User: The target is a DUF2007 domain-containing protein from a termite gut metagenome, possibly just one domain of it: MKTKREREALLDIFSGSLWEAEIVKGLLESNGITSILKTGNIGTIAPYSDGTTVLVSEKDYQPAIMIMRDRSISL
The starting binder is a nanobody: QVQLVESGGGVVQTGDSLMLSCTVSGHISERALIGWFRQTPRKQREFVAAILVSDGTAIYGNSVKGRFTVSRDNAKNMVYLRMNSLKPEDTAVYFCAVIIFRFDEGSYSVPVAYWGQGTQVTVSS

Computed backbone of the complex, before any changes:
Amino acid sequence: MKTKREREALLDIFSGSLWEAEIVKGLLESNGITSILKTGNIGTIAPYSDGTTVLVSEKDYQPAIMIMRDRSISL
Amino acid sequence: QVQLVESGGGVVQTGDSLMLSCTVSGHISERALIGWFRQTPRKQREFVAAILVSDGTAIYGNSVKGRFTVSRDNAKNMVYLRMNSLKPEDTAVYFCAVIIFRFDEGSYSVPVAYWGQGTQVTVSS
Repeated sequence: MKTKREREALLDIFSGSLWEAEIVKGLLESNGITSILKTGNIGTIAPYSDGTTVLVSEKDYQPAIMIMRDRSISL
Repeated sequence: QVQLVESGGGVVQTGDSLMLSCTVSGHISERALIGWFRQTPRKQREFVAAILVSDGTAIYGNSVKGRFTVSRDNAKNMVYLRMNSLKPEDTAVYFCAVIIFRFDEGSYSVPVAYWGQGTQVTVSS
């Protein structure tokens, strides 16, 4: 029986509010990086779950980090 | 400091087009996005569209892809949202915003955000 993890693993690159995550996803997608949004628990006390996570493949992790750093103010 | 003033909201019919404008004043970082968000009373603020200050790249939320276009006139410090094929579910208060994401030593920090007062768009059936 094939497992659901035969494909490349997805890594968490960003967590924040829904609109913050949507912007990060849009930014990554505009640079050719596919990303997935994952929200908190489904079917439980969802209104009290916070945070939306942006996930990318392992191969895209480092390029995604570089894109995010390029678009931010560093200290 | 940054100030944002939206205009162009109003009441329109299903299928109409509308253009929102945002006048942006003050210093704007080259690393900023200038964008549009919308909110109804019972829902979280939704990302609509944004333009990157550095190179003019546009990014869009899934719910408006293909119907809305964001653009910028650098000479006038104006950002626009052209909304085509409007539907009743597009009814909301639309906000213009300047957003600056901050990464500090490889971790995310709360962004710096400047918001306008909002403009109402109402789409009648």
Where do they meet?

Model: The target offers a helical stretch from Trp19 to Ser30, strand residue Phe14, and a helix and tail from Ile65 to Leu75. The nanobody, numbered sequentially along its chain, uses all three CDR loops and some framework residues. Every structure and outcome here comes from computation, with no assay behind it. Each mutant is compared with the reference, the best design so far.

User: In CDR2, the binder's Ile59 rests against the target's Ile23 and Gly26. How would Ile59Glu fare?

Model: Likely worse than the reference. The mutant cannot be placed reliably on the target. A carboxylate probably suits this nonpolar patch of helix poorly, as it would shed water without finding a partner.

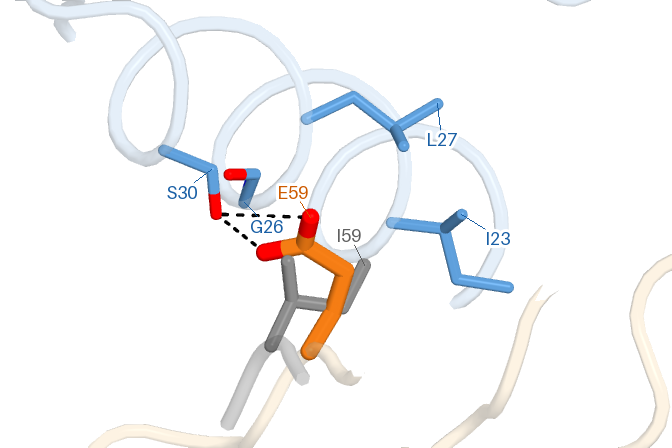
Ile59Glu near target Ile23, Gly26, Leu27 and Ser30, with the old side chain gray, the new one orange and target residues blue. Throughout, dashed lines are the polar contacts of just the one model drawn; a bond that most other predictions lack is treated as absent in the text.

User: Is Ile59Val, at the same spot, favourable or unfavourable for binding?

Model: Neither; it looks neutral in the prediction. Val59 keeps the contact with target Gly26 but loses Ile23. A shorter branched hydrocarbon seems sufficient, though the reference keeps isoleucine.

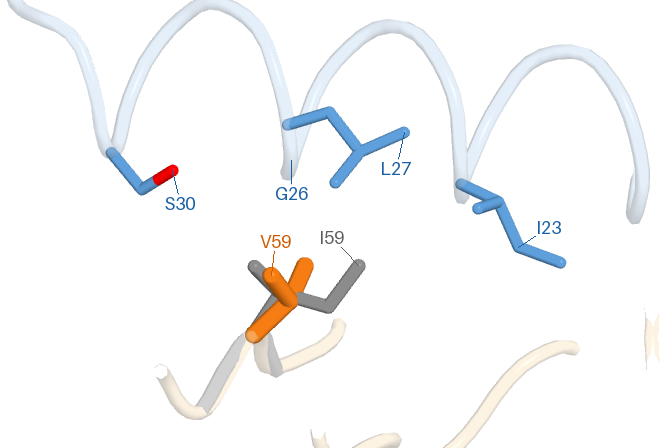
Ile59Val near target Ile23, Gly26, Leu27 and Ser30.

User: Does Ile59Ser improve, impair or maintain binding?

Model: It likely impairs it, and the predicted binding arrangement becomes uncertain. Small, polar serine presumably cannot cover the helix as isoleucine or valine does.

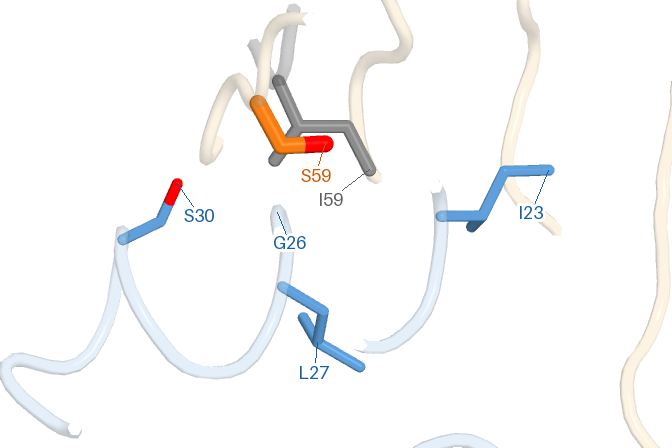
Ile59Ser beside target Ile23, Gly26, Leu27 and Ser30.

User: Should I expect Ile59Gly to leave binding intact, or change it?

Model: Expect a change for the worse, again without a dependable pose. Glycine removes the side chain and adds flexibility. Together, these substitutions suggest that position 59 needs some nonpolar bulk.

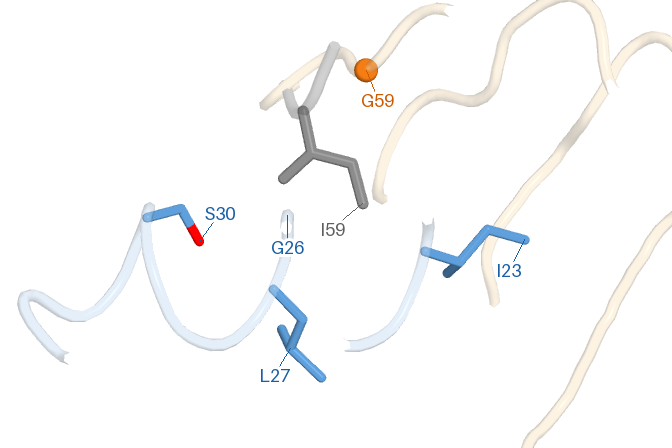
Ile59Gly with target Ile23, Gly26, Leu27 and Ser30.

User: The binder's Arg102, in CDR3, only grazes target Ser72 and Ile73. Would Arg102Asn be a step backward?

Model: No, the prediction is more like standing still. Asn102 brushes the same residues, so the positive charge appears to contribute little. The reference is unchanged.

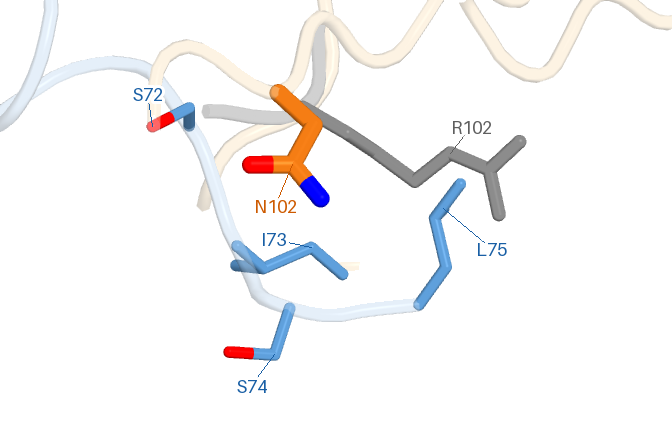
Arg102Asn near the target tail from Ser72 to Leu75.

User: Next door, the binder's Phe101 touches target Phe14, Glu20, Ile23 and Val24, and its backbone hydrogen-bonds to that of Ile73. Does Phe101Arg represent an improvement?

Model: No, a predicted regression, with no trustworthy placement on the target. Although Glu20 could offer a countercharge, the surroundings are largely hydrophobic, and burying arginine there is probably costly.

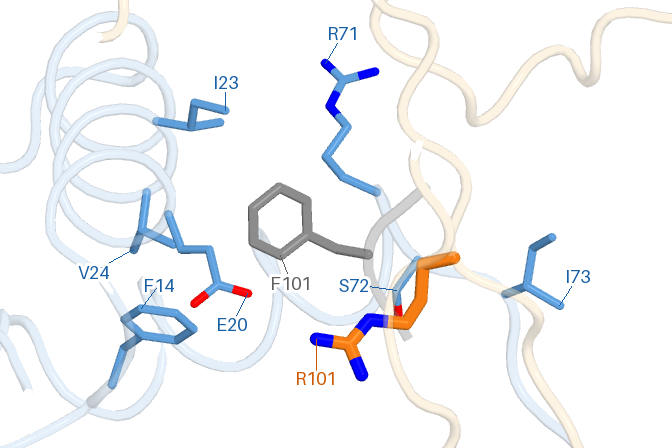
Phe101Arg laid onto the earlier design's pose, among target Phe14, Glu20, Ile23, Val24 and Ile73.

User: Thr57 in CDR2 lightly touches target Ser30. Were the binder to carry Thr57Ser, how would it fare?

Model: Likely on par with the reference. Ser57 has no consistent contact with the target, which suggests the lost methyl group does little at this edge.

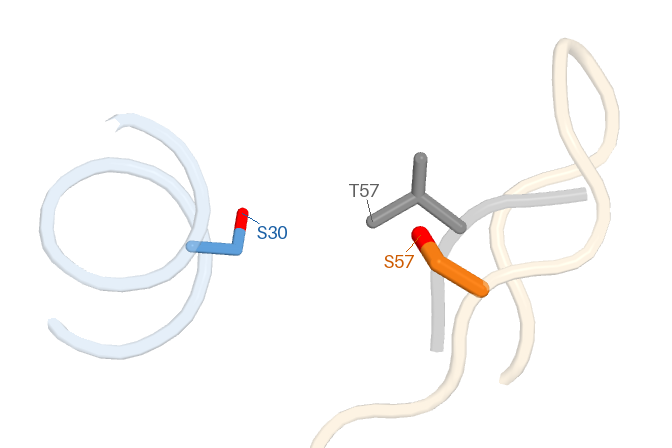
Thr57Ser near target Ser30.

User: Ser29 in CDR1 just reaches target Ile73. Is Ser29Thr favourable or unfavourable?

Model: It is computed to be neutral. Thr29 makes no lasting contact, so this position also seems peripheral. Neither this substitution nor Thr57Ser is carried forward.

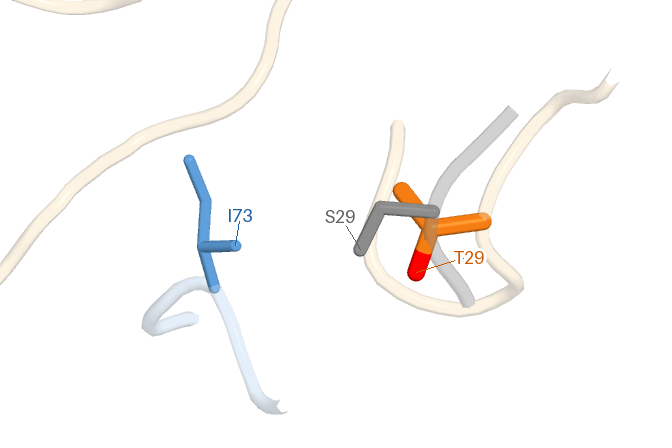
Ser29Thr near target Ile73.

User: Asp104 in CDR3 lies against target Leu75. What is your estimate for Asp104Met?

Model: It likely maintains binding. A hydrophobic side chain might seem a better neighbour for leucine, but Met104 never settles against the target. The original contact looks dispensable, and the reference stays as it is.

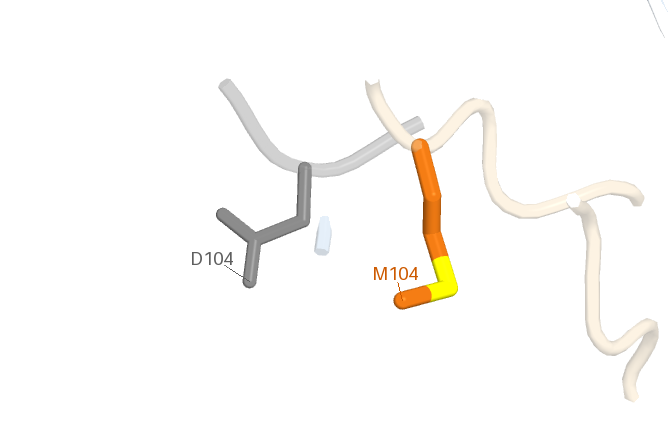
Asp104Met with the old binder laid onto the new pose, where no target residue is close enough to be drawn.

User: Tyr108 in CDR3 leans on target Phe14 and hydrogen-bonds to Glu20. Should I expect Tyr108Phe to change binding?

Model: Yes, expect a change for the better, and this mutant becomes the reference. Phe108 gives up the hydrogen bond, keeps Phe14 and adds target Met68. The binder's Phe103 also gains a backbone hydrogen bond with target Ile73. Without its hydroxyl, the ring can probably sit more comfortably between hydrophobic side chains.

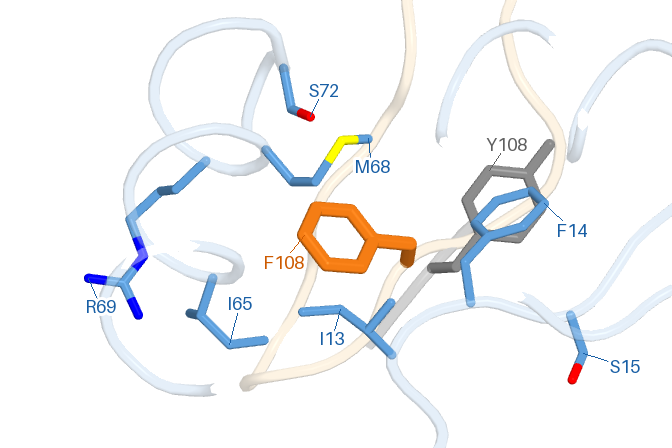
Tyr108Phe among target Phe14, Ile65, Met68, Arg69 and Ser72.

User: Ser54 in CDR2 hydrogen-bonds to target Arg71. Would Ser54Leu be a step backward?

Model: No, predicted binding holds level, and the reference is unchanged. Leu54 cannot make that bond and only skims Arg71. The bond may matter little because the binder's Asp55 already pairs with this arginine.

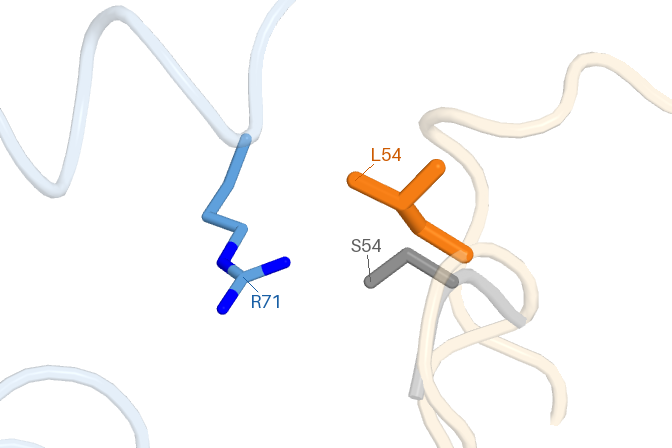
Ser54Leu beside target Arg71.

User: Ile100 in CDR3 contacts target Ile73. Is Ile100Val an improvement?

Model: No; modelled binding is neither better nor worse. Val100 still meets Ile73, so the extra carbon seems unnecessary. The reference keeps isoleucine.

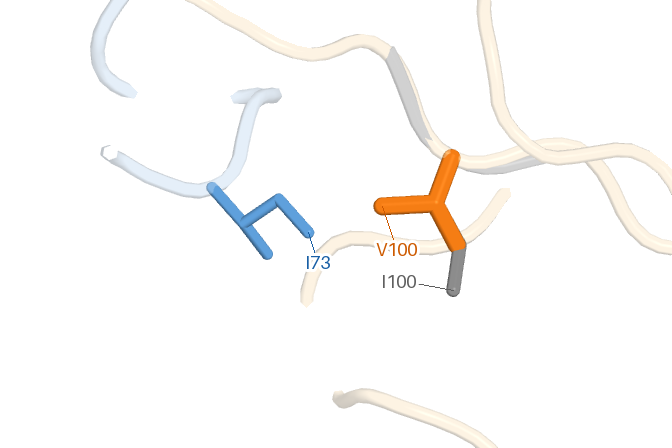
Ile100Val beside target Ile73.

User: Val110 in CDR3 has no regular contact with the target. How would Val110Ile fare?

Model: Likely level with the reference, which stays. Ile110 reaches target Phe14, Glu20 and Ile23, but the binder's Leu33 and Phe37 lose Ile23, and its Phe47 loses Glu22. The gains and losses may simply cancel.

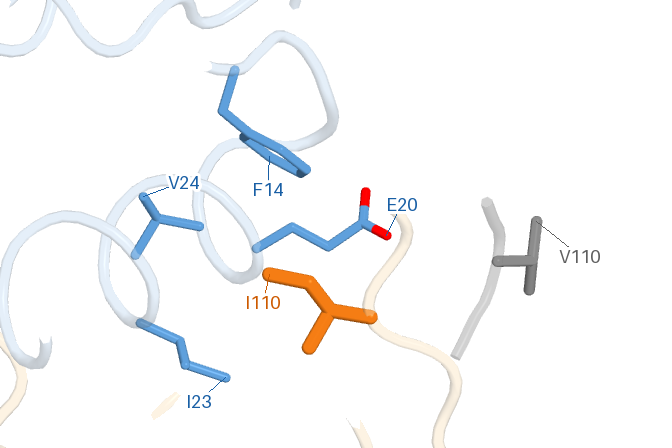
Val110Ile near target Phe14, Glu20, Ile23 and Val24, with the old binder laid onto the new pose.

User: In this reference, Phe103 in CDR3 sits against target Ile65 and Arg69, with a backbone hydrogen bond to Ile73. Is Phe103Ser favourable or unfavourable?

Model: Neither, according to the prediction, so it is not kept. Ser103 loses the ring's contacts but hydrogen-bonds to target Ser72, and its backbone pairs with both Ile73 and Leu75. These polar bonds plausibly make up for the lost packing.

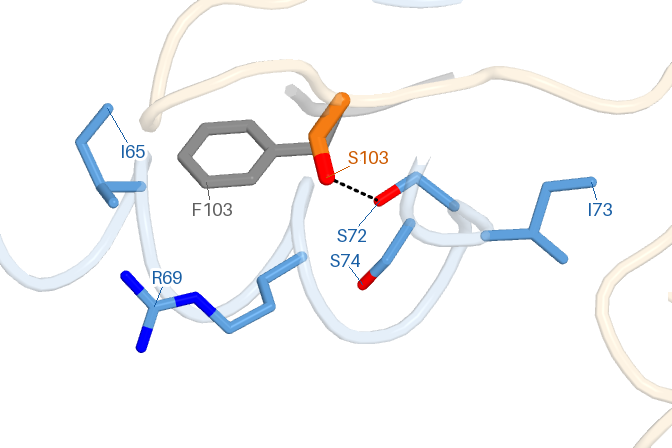
Phe103Ser near target Ile65, Arg69, Ser72 and Ile73.

User: Starting from that same phenylalanine, does Phe103Trp improve, impair or maintain binding?

Model: It likely improves it, making this the new reference. Trp103 retains target Ile65 and Arg69, while its backbone bonds to both Ile73 and Leu75. It seems to combine the packing of phenylalanine with the extended backbone pairing seen with serine.

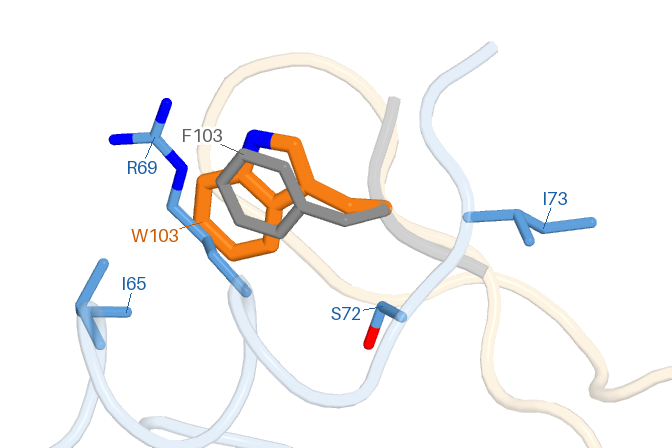
Phe103Trp near target Ile65, Arg69, Ser72 and Ile73.

User: The binder's Phe108 lies against target Phe14 and Met68. With Trp103 in place, would Phe108Tyr leave binding intact?

Model: Expect a large change for the worse, so phenylalanine stays. Tyr108 keeps Phe14 but loses Met68 and does not recover its hydrogen bond to Glu20. The binder's Trp103 also loses target Ile65. The hydroxyl probably disrupts this hydrophobic cluster, consistent with the earlier gain from removing it.

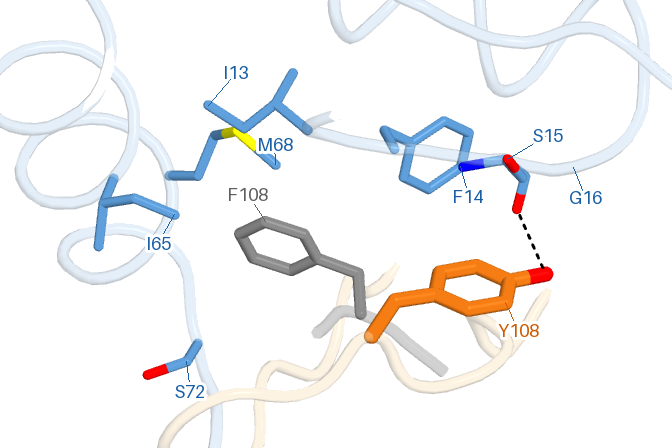
Phe108Tyr among target Phe14, Ile65, Met68 and Ser72.

User: The binder's Phe101 now touches target Phe14, Ile23 and Val24, and keeps its backbone bond to Ile73. Would Phe101Leu be a step backward?

Model: No, a predicted step forward, and it becomes the reference. Leu101 preserves the backbone bond but trades the ring's contacts for target Arg71 and Ser72. Elsewhere, the binder's Val110 gains Glu20, while its Arg31 and Ser54 lose hydrogen bonds. These contacts do not clearly explain the gain. Leucine may fit more easily while remaining hydrophobic, unlike arginine.

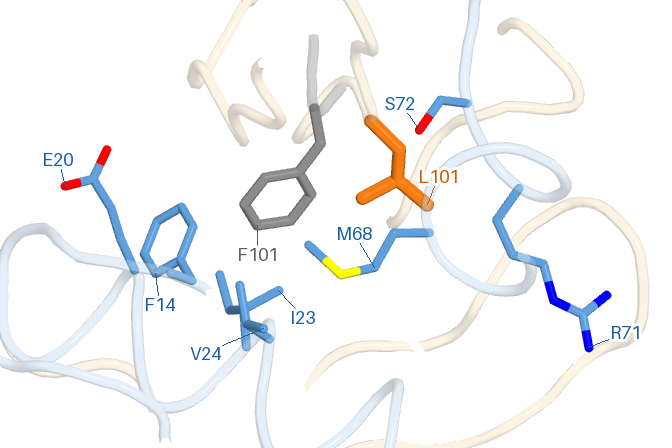
Phe101Leu among target Phe14, Ile23, Val24, Arg71 and Ser72.

User: The binder's Trp103 now covers target Ile65, Met68 and Arg69, with backbone bonds to Ile73 and Leu75. Does Trp103Glu represent an improvement?

Model: No, the prediction is a regression, and tryptophan stays. Glu103 forms a salt bridge with Arg69 but loses Ile65, Met68 and the backbone bonds. The charge pair apparently cannot repay losing both packing and backbone pairing, whereas serine gives up only the packing.

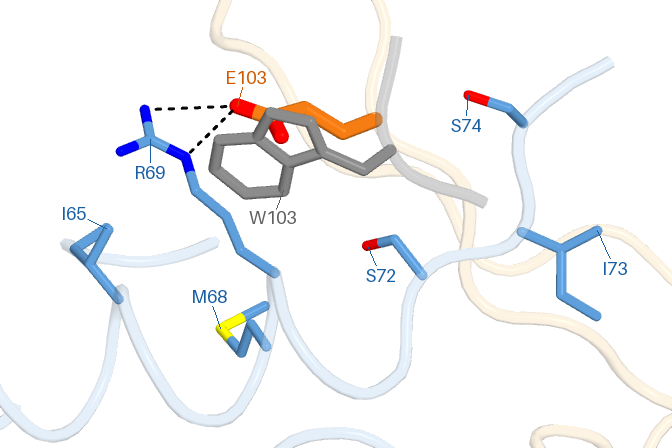
Trp103Glu near target Ile65, Met68, Arg69 and Ile73.

User: Which design is best overall?

Model: The one carrying Phe101Leu, Phe103Trp and Tyr108Phe, all in CDR3. It is predicted to bind far better than the starting nanobody, with a confidently modelled interface.
Its sequence is: QVQLVESGGGVVQTGDSLMLSCTVSGHISERALIGWFRQTPRKQREFVAAILVSDGTAIYGNSVKGRFTVSRDNAKNMVYLRMNSLKPEDTAVYFCAVIILRWDEGSFSVPVAYWGQGTQVTVSS

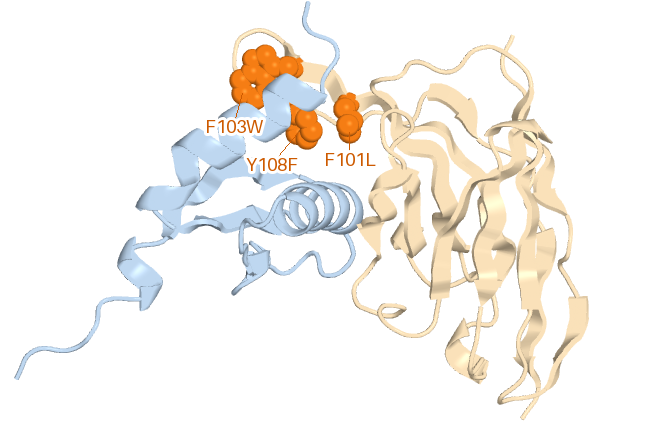
The whole final complex, with the target pale blue, the binder pale orange and the side chains that differ from the start as orange spheres.

User: So what does this target want from a binder?

Model: The predictions favour hydrophobic side chains on its core and backbone pairing along its tail. At binder position 108, they prefer phenylalanine, against target Phe14, Val24 and Met68. At 103, tryptophan does best, covering Ile65, Met68 and Arg69 while its backbone bonds to Ile73 and Leu75. At 101, leucine beats phenylalanine and also pairs with the backbone of Ile73. Position 59 needs a branched nonpolar residue, isoleucine or valine, over Gly26.

The binder's Phe37 and Phe47 on target Trp19, its Arg31 by Asp70, and the salt bridge from its Asp55 to Arg71 persist from start to finish, though no substitution tests them. Binder positions 29, 54, 57, 100, 102, 104 and 110 tolerate the substitutions tried without a predicted gain.

The predictions argue against glutamate, serine or glycine at 59, arginine at 101, exchanging Trp103 for glutamate, and restoring the hydroxyl at 108. On this surface, an added salt bridge or hydrogen-bonding group is not expected to help if it costs a good hydrophobic fit and backbone pairing.